Mutations in a minibinder against a Robinsoniella HPt domain

The binder covered a mostly helical face of an HPt domain-containing protein from Robinsoniella, where a patch of nonpolar side chains was bordered by charged and polar ones. All structures and effects on binding described here were computed, not measured.

Target sequence, possibly one domain of the full protein: MEIKNVYEELGQENYSAVKDRFCGNEKLLEKFVKKFLLDPTYEKLEESVSAGDRQGIEINAHTLKGVAGNLGFCSLQSECAELVGCIRLDNNEQIPELFERVKSTYTNIIQVIKKLD

Starting binder, 76 residues: QSAARALAILKSFPYLSAEEIVELLYAVVVRRSGGGSPEKFMEPAKEELEYAAEHMSPEQRKELIEAFKKKVEENQ

Co-folded model of the target and the binder:
Amino acid sequence: MEIKNVYEELGQENYSAVKDRFCGNEKLLEKFVKKFLLDPTYEKLEESVSAGDRQGIEINAHTLKGVAGNLGFCSLQSECAELVGCIRLDNNEQIPELFERVKSTYTNIIQVIKKLD
Amino acid sequence: QSAARALAILKSFPYLSAEEIVELLYAVVVRRSGGGSPEKFMEPAKEELEYAAEHMSPEQRKELIEAFKKKVEENQ
Repeated sequence: MEIKNVYEELGQENYSAVKDRFCGNEKLLEKFVKKFLLDPTYEKLEESVSAGDRQGIEINAHTLKGVAGNLGFCSLQSECAELVGCIRLDNNEQIPELFERVKSTYTNIIQVIKKLD
Repeated sequence: QSAARALAILKSFPYLSAEEIVELLYAVVVRRSGGGSPEKFMEPAKEELEYAAEHMSPEQRKELIEAFKKKVEENQ
């Protein structure tokens, strides 16, 4: 599957806009999308949630929000932002539900990215 | 505008290798300069280079410099 088709399947940010963010360089964008498969931030977030580590949740959700934003994974970006907001507002009741949404969105993105040649 | 986008990418990816950074910086140089001499390749990416170097160990800076020199020579 080509990188353009990945963005079409995800249905997130427009492929043209994301490619322009990477200087119009399709190979560069693809390299960074593949780098996302190796990025440990999601796993660190998952560990932090399991441990009840509020500082870890905030740090890793904030990092994942930034990476997702630059790659055009808008739903993941938004869900990570909500999770950061919960920590900053000391609103802990929502964390399990919000993390399940992050996990679902992240898992779908990873499955689609893995279809790259 | 490309400089701001490239800097944002560098800041958001905490685990970039020297090769990945150089590929991003080279793409910025190519887009801004339209190609040209090696001297023109360095100026358009100055802010991004300064950011990357500032947040690196001496060993990482050495790897970055060598990777960048290699990339420039490959595209001469």

The binder's first helix and the following loop placed Ile9, Ser12, Phe13 and Leu16 on the target surface around Phe32, Val67 and Asn70. Its second helix ran past the target's Lys35, Lys31 and Cys23. Every mutation below was made in the binder.

Trial 1. Ser12 to Asn, Pro14 to Val and Arg31 to Lys together were predicted to make the binder stick less tightly. Ser12 had rested on the target's Gly66 and Val67 and hydrogen-bonded to Asn70, while Pro14 had no lasting contact. Arg31 had formed a salt bridge with the target's Asp20 and both packed against Cys23 and hydrogen-bonded to its backbone. The variant could not be placed reliably on the target, and no single mutation could be blamed. The starting design was kept.

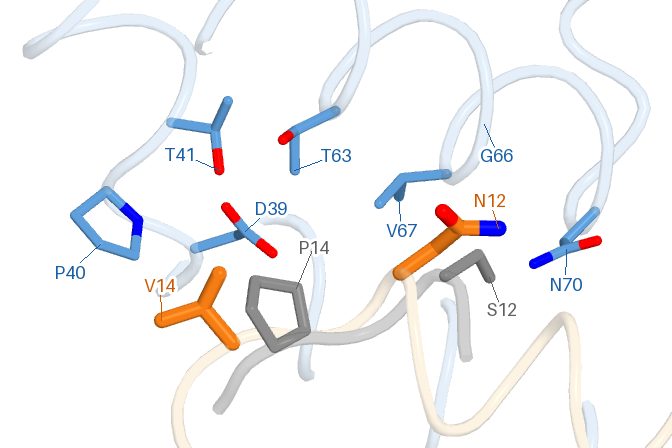
Ser12 to Asn and Pro14 to Val near the target's Asp39, Gly66, Val67 and Asn70, with old side chains gray, new ones orange and target residues blue. Throughout, dashed lines are the polar contacts of just the one model drawn; the discussion ignores those that don't recur across predictions.

Trial 2. With Pro14 to Asn alone, the modelled grip was looser than before. This loop proline had made no persistent contact with the target, yet the variant's position became uncertain. Proline restricts the backbone, so it may have held the loop in a shape that presented the binder's neighboring Phe13 and Leu16. The mutation was dropped.

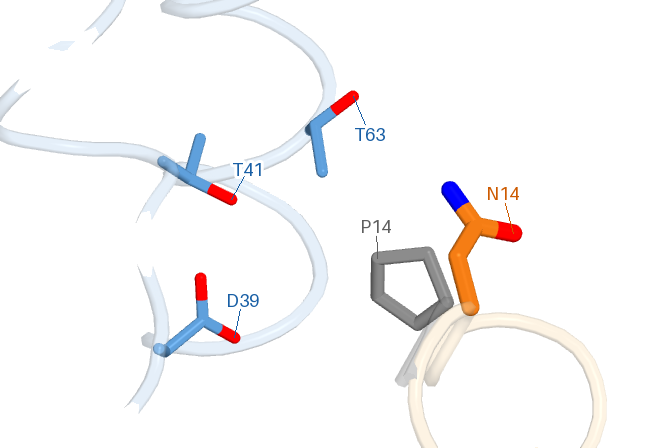
Pro14 to Asn, shown with the target's Asp39, Thr41 and Thr63.

Trial 3. The predicted consequence of Ser12 to Thr was a loss in complex formation. Threonine retained the kind of hydroxyl that had bonded to the target's Asn70, but no dependable binding arrangement emerged. Its extra methyl group may have found too little room against the target's Gly66 and Val67, and branched side chains also suit helices less well. Serine stayed.

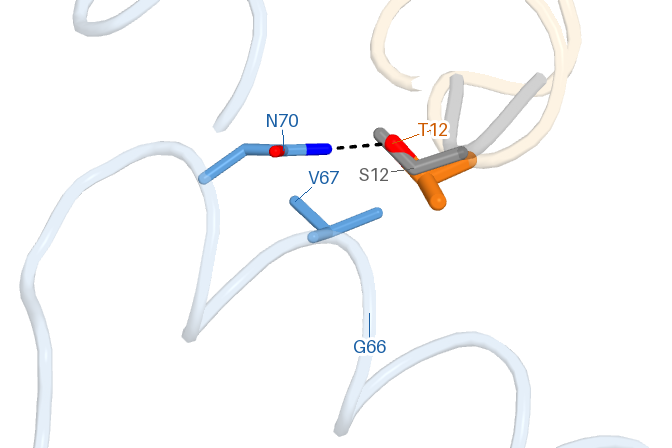
Ser12 to Thr beside the target's Gly66, Val67 and Asn70.

Trial 4. Bearing Ser12 to His, Ala27 to Ile and Val28 to Ile, the binder was expected to bind less strongly. Besides the Ser12 contacts, these mutations affected Ala27, which had sat against the target's Cys23, and Val28, which had just grazed it. All three added bulk, so crowding was plausible, but the modelled complex was too uncertain to show where. None was kept.

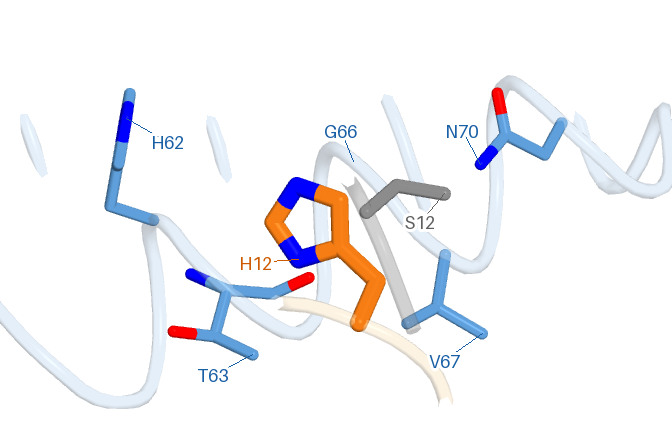
Ser12 to His among the target's His62, Thr63, Gly66, Val67 and Asn70.

Trial 5. The complex with the Glu23 to Gln variant was computed to be less tight than that of the best design so far. Glu23, on the second helix, had formed a salt bridge with the target's Lys31, and the variant had no well-defined placement. Glutamine is nearly the same size but neutral, which suggested that the negative charge mattered. Glutamate stayed.

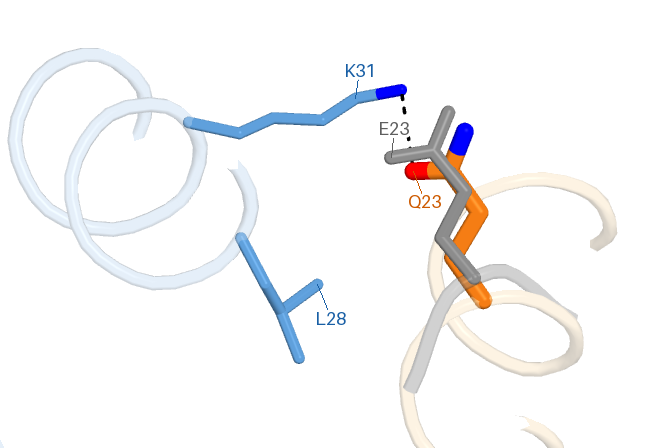
Glu23 to Gln next to the target's Leu28 and Lys31.

Trial 6. Arg5 to Val, Pro14 to Val and Arg31 to Pro, set against the best design so far, came out behind in predicted binding. Arg5 had lain against the target's Arg21, and Arg31 had engaged the target's Asp20 and Cys23. The new contacts could not be established. Proline cannot form a salt bridge and tends to disrupt helices, but the loop also lost Pro14, so the cause remained open. The set was discarded.

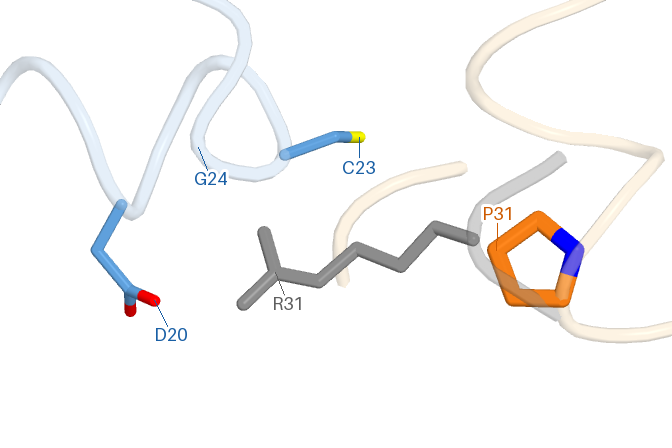
Arg31 to Pro near the target's Asp20, Cys23 and Gly24.

Trial 7. Phe13 to Val, Glu20 to Arg and Val28 to Ala were predicted to loosen the binder's hold. Phe13 had covered the target's Phe32, Val67 and Leu71, the binder's Glu20 had paired with Lys35, and Val28 had only brushed Cys23. No trustworthy complex was obtained. Valine may have been too short for the nonpolar patch, and arginine may have been repelled by the lysine, though neither was tested alone. The starting design remained the best so far.

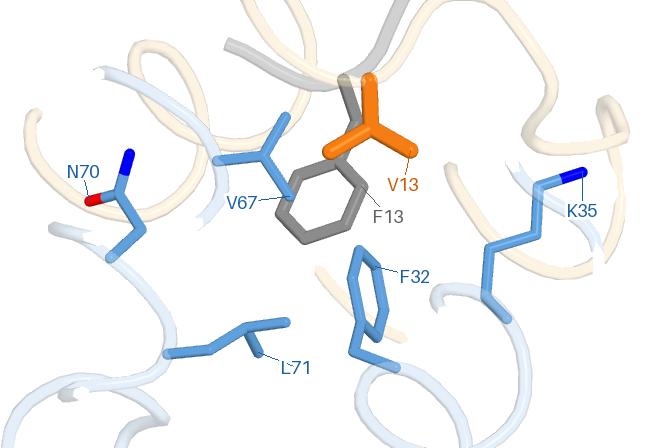
Phe13 to Val, with the variant laid onto the earlier design's pose, beside the target's Phe32, Lys35, Val67, Asn70 and Leu71.

Trial 8. Ala8 to Asp gave a modelled grip tighter than before. Both the old and new residues, on the first helix, made only glancing contact with the target's Asn70, so the contacts did not explain the gain. This variant became the best design so far.

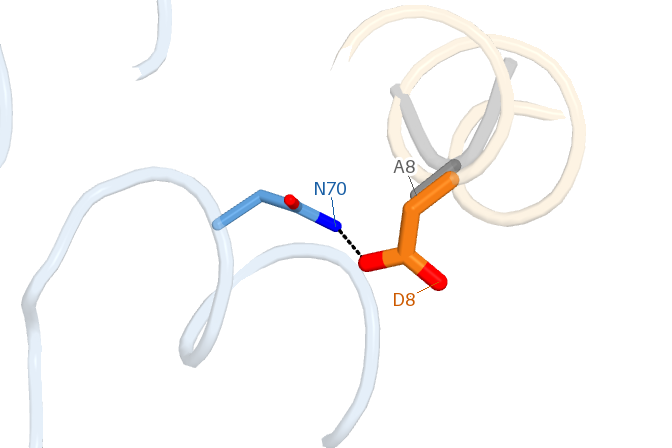
Ala8 to Asp beside the target's Asn70.

Trial 9. Asp8 to Gly made about no difference to predicted complex formation. Glycine skimmed the target's Asn70 just as aspartate had. Since removing the side chain cost nothing evident, the preceding gain probably did not depend on the carboxylate. Asp8 was retained.

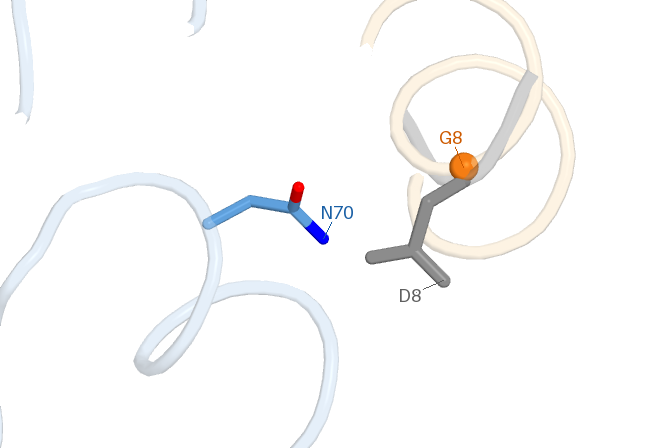
Asp8 to Gly beside the target's Asn70.

Trial 10. Carrying Arg5 to Glu, Glu23 to Asp and Ala27 to Leu, the binder was expected to bind far less strongly. Arg5 had sat close to the like-charged Arg21 of the target, Glu23 had paired with Lys31, and Ala27 had fitted against Cys23. The variant found no convincing position, although its charges looked compatible with those partners. Leucine may have been too large beside the target's Cys23, but its effect was not isolated. The set was dropped.

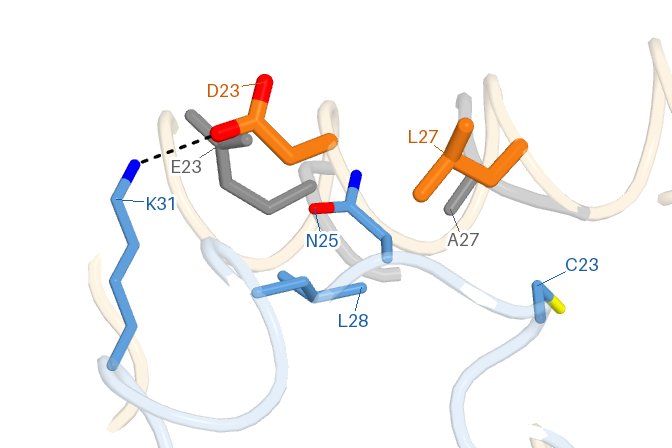
Ala27 to Leu and Glu23 to Asp near the target's Cys23, Asn25, Leu28 and Lys31.

Trial 11. With Ser12 to Gln and Leu16 to Ala, the computed complex was much weaker than that of the best design so far. Ser12 had contacted the target's Gly66 and Asn70, and Leu16, in the loop, had lain across Phe32 and Lys35. How the variant would sit was unresolved. Crowding at position 12, lost nonpolar surface at position 16, or both could have been responsible. Neither mutation was kept.

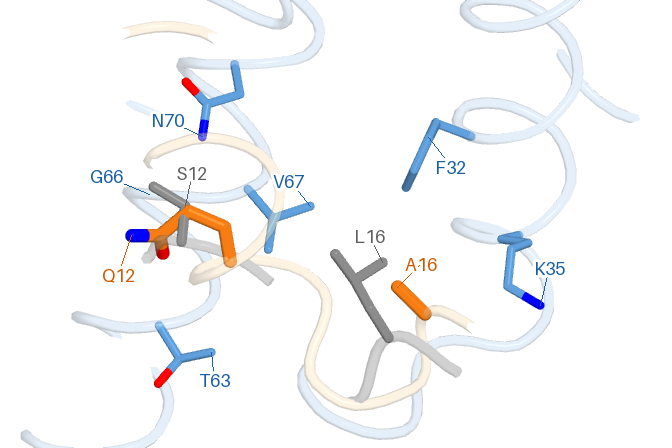
Ser12 to Gln and Leu16 to Ala near the target's Phe32, Lys35, Gly66, Val67 and Asn70.

Trial 12. Phe13 to Met had the advantage over the best design so far in predicted binding. Phenylalanine had packed against the target's Phe32, Val67 and Leu71, whereas methionine lay against Phe32 and Lys35. Nearby, the binder's Ile9 traded the target's Arg21 and Phe22 for Leu71, Ser12 moved from Gly66 to Val67, and Leu24 reached Leu28. A long, flexible nonpolar side chain may have let the surfaces settle together better than the rigid ring had. Met13 was carried forward.

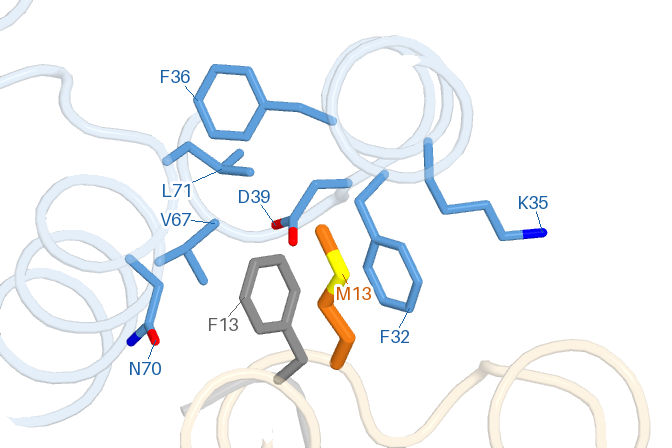
Phe13 to Met among the target's Phe32, Lys35, Phe36, Val67 and Leu71.

Trial 13. Glu19 to Gln was predicted to make the binder stick less tightly. Neither side chain, on the second helix, contacted the target consistently. Elsewhere, the binder's Ile9 lost the target's Leu71 and Leu16 lost Lys35, while Arg5 came up against Arg21 and Asp8 gained a backbone hydrogen bond to Asn70. Removing a negative charge may have weakened longer-range attraction to the target's lysines. Glu19 stayed.

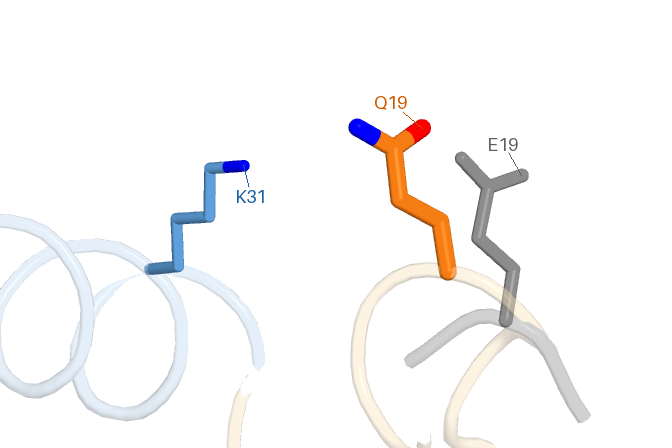
Glu19 to Gln, shown with the target's Lys31.

Trial 14. Arg5 to Trp, Ala6 to Leu and Tyr15 to Phe left the modelled grip looser than before. Position 5 exchanged a faint contact with the target's Asn70 for one with Arg21, and position 6 lost its packing on Arg21. Tyr15, in the loop, had rested on the target's Lys35, Asp39 and Pro40 and hydrogen-bonded to Asp39. Phenylalanine, which lacks the hydroxyl, lost that bond and Pro40, but gained Val67 and a backbone hydrogen bond to Lys35. The binder's Ile9 also left the target's Phe32 and Leu71, and Leu16 left Lys35. New hydrogen bonds from Gln1 and Asp8 apparently did not compensate. Blame could not be assigned, and the set was dropped.

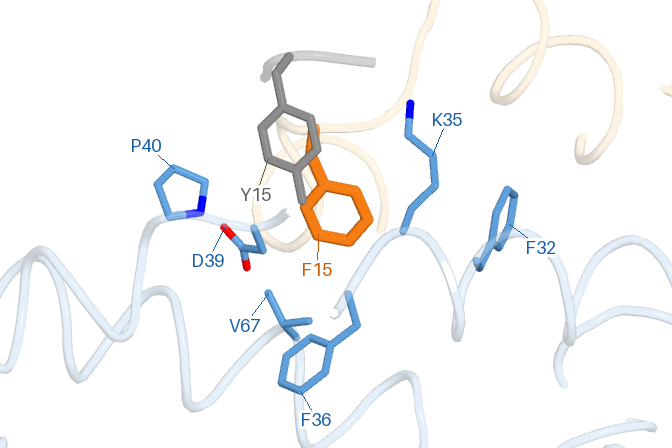
Tyr15 to Phe near the target's Lys35, Asp39, Pro40 and Val67.

Trial 15. Leu10 to Ile with Glu23 to Asp brought a predicted gain in complex formation. Position 10 had no regular target contact before or after. The shorter Asp23 no longer packed against the target's Lys31 but preserved the salt bridge, consistent with charge mattering more than length. Along the first helix, Asp8 gained a backbone hydrogen bond to the target's Asn70, Arg5 approached Arg21 and Ile9 lost Leu71. Those shifts had also occurred in trial 13, so they did not account for the gain. Both mutations were carried forward, their contributions unseparated.

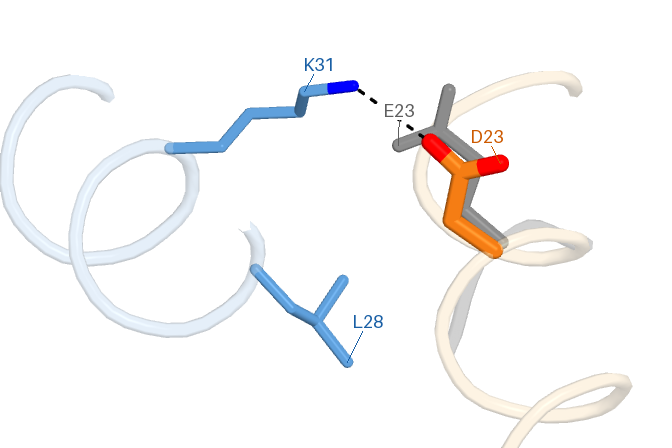
Glu23 to Asp next to the target's Leu28 and Lys31.

Trial 16. Bearing Ala4 to Arg, Glu20 to Asp and Pro38 to Asp, the binder was expected to bind more strongly. Positions 4 and 38 formed no lasting target contacts in either design. Glu20 had packed against the target's Lys31 and Lys35 but formed a salt bridge only with Lys35, whereas the binder's new Asp20 kept the packing and bridged to both. Arg5 also stopped packing against the target's Arg21. The added charge pairing was a plausible explanation, though it was not isolated. All three mutations were kept.

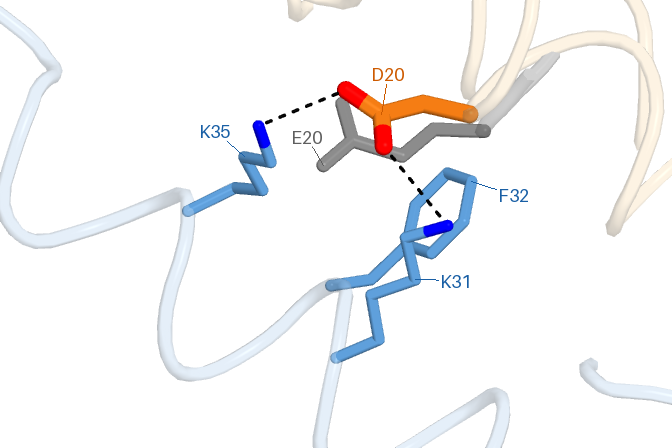
Glu20 to Asp beside the target's Lys31, Phe32 and Lys35.

The design from trial 16 was the best overall, with a confidently modelled interface and predicted binding far better than at the start. It carried Ala4 to Arg, Ala8 to Asp, Leu10 to Ile, Phe13 to Met, Glu20 to Asp, Glu23 to Asp and Pro38 to Asp.

Final binder: QSARRALDIIKSMPYLSAEDIVDLLYAVVVRRSGGGSDEKFMEPAKEELEYAAEHMSPEQRKELIEAFKKKVEENQ

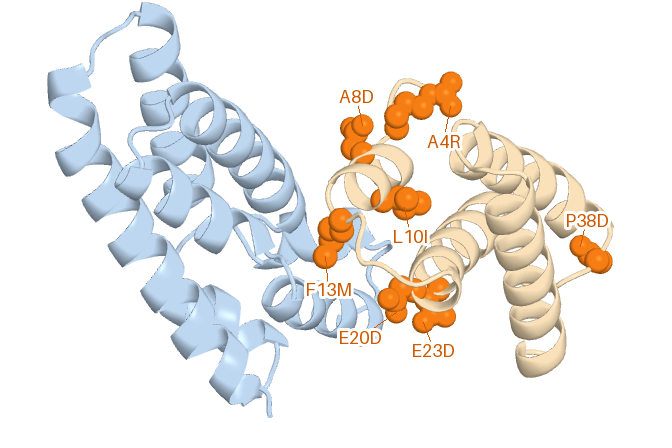
The whole final complex, with the target pale blue, the binder pale orange and side chains that differ from the start as orange spheres.

The predictions favored nonpolar cover over the target's Phe32, supplied by the binder's Ile9, Met13, Leu16 and Leu24, with methionine preferred to phenylalanine at position 13. They also favored acids at binder positions 20 and 23, facing the target's Lys31 and Lys35, and the best design had aspartate at both. Around this core, it retained a small Ser12 bonded to the target's Asn70, Tyr15 bonded to Asp39, Ala27 and Val28 against Cys23, and Arg31 paired with the target's Asp20. Aspartate or glycine served about equally at binder position 8.

The clearest things to avoid, according to the predictions, were enlarging the binder's Ser12 even to threonine, replacing Pro14, and neutralizing Glu19 or Glu23. Added bulk at position 27, short side chains at 13 or 16, a positive charge at 20, and the loss of Tyr15 or Arg31 were also disfavored, but only in combination with other mutations.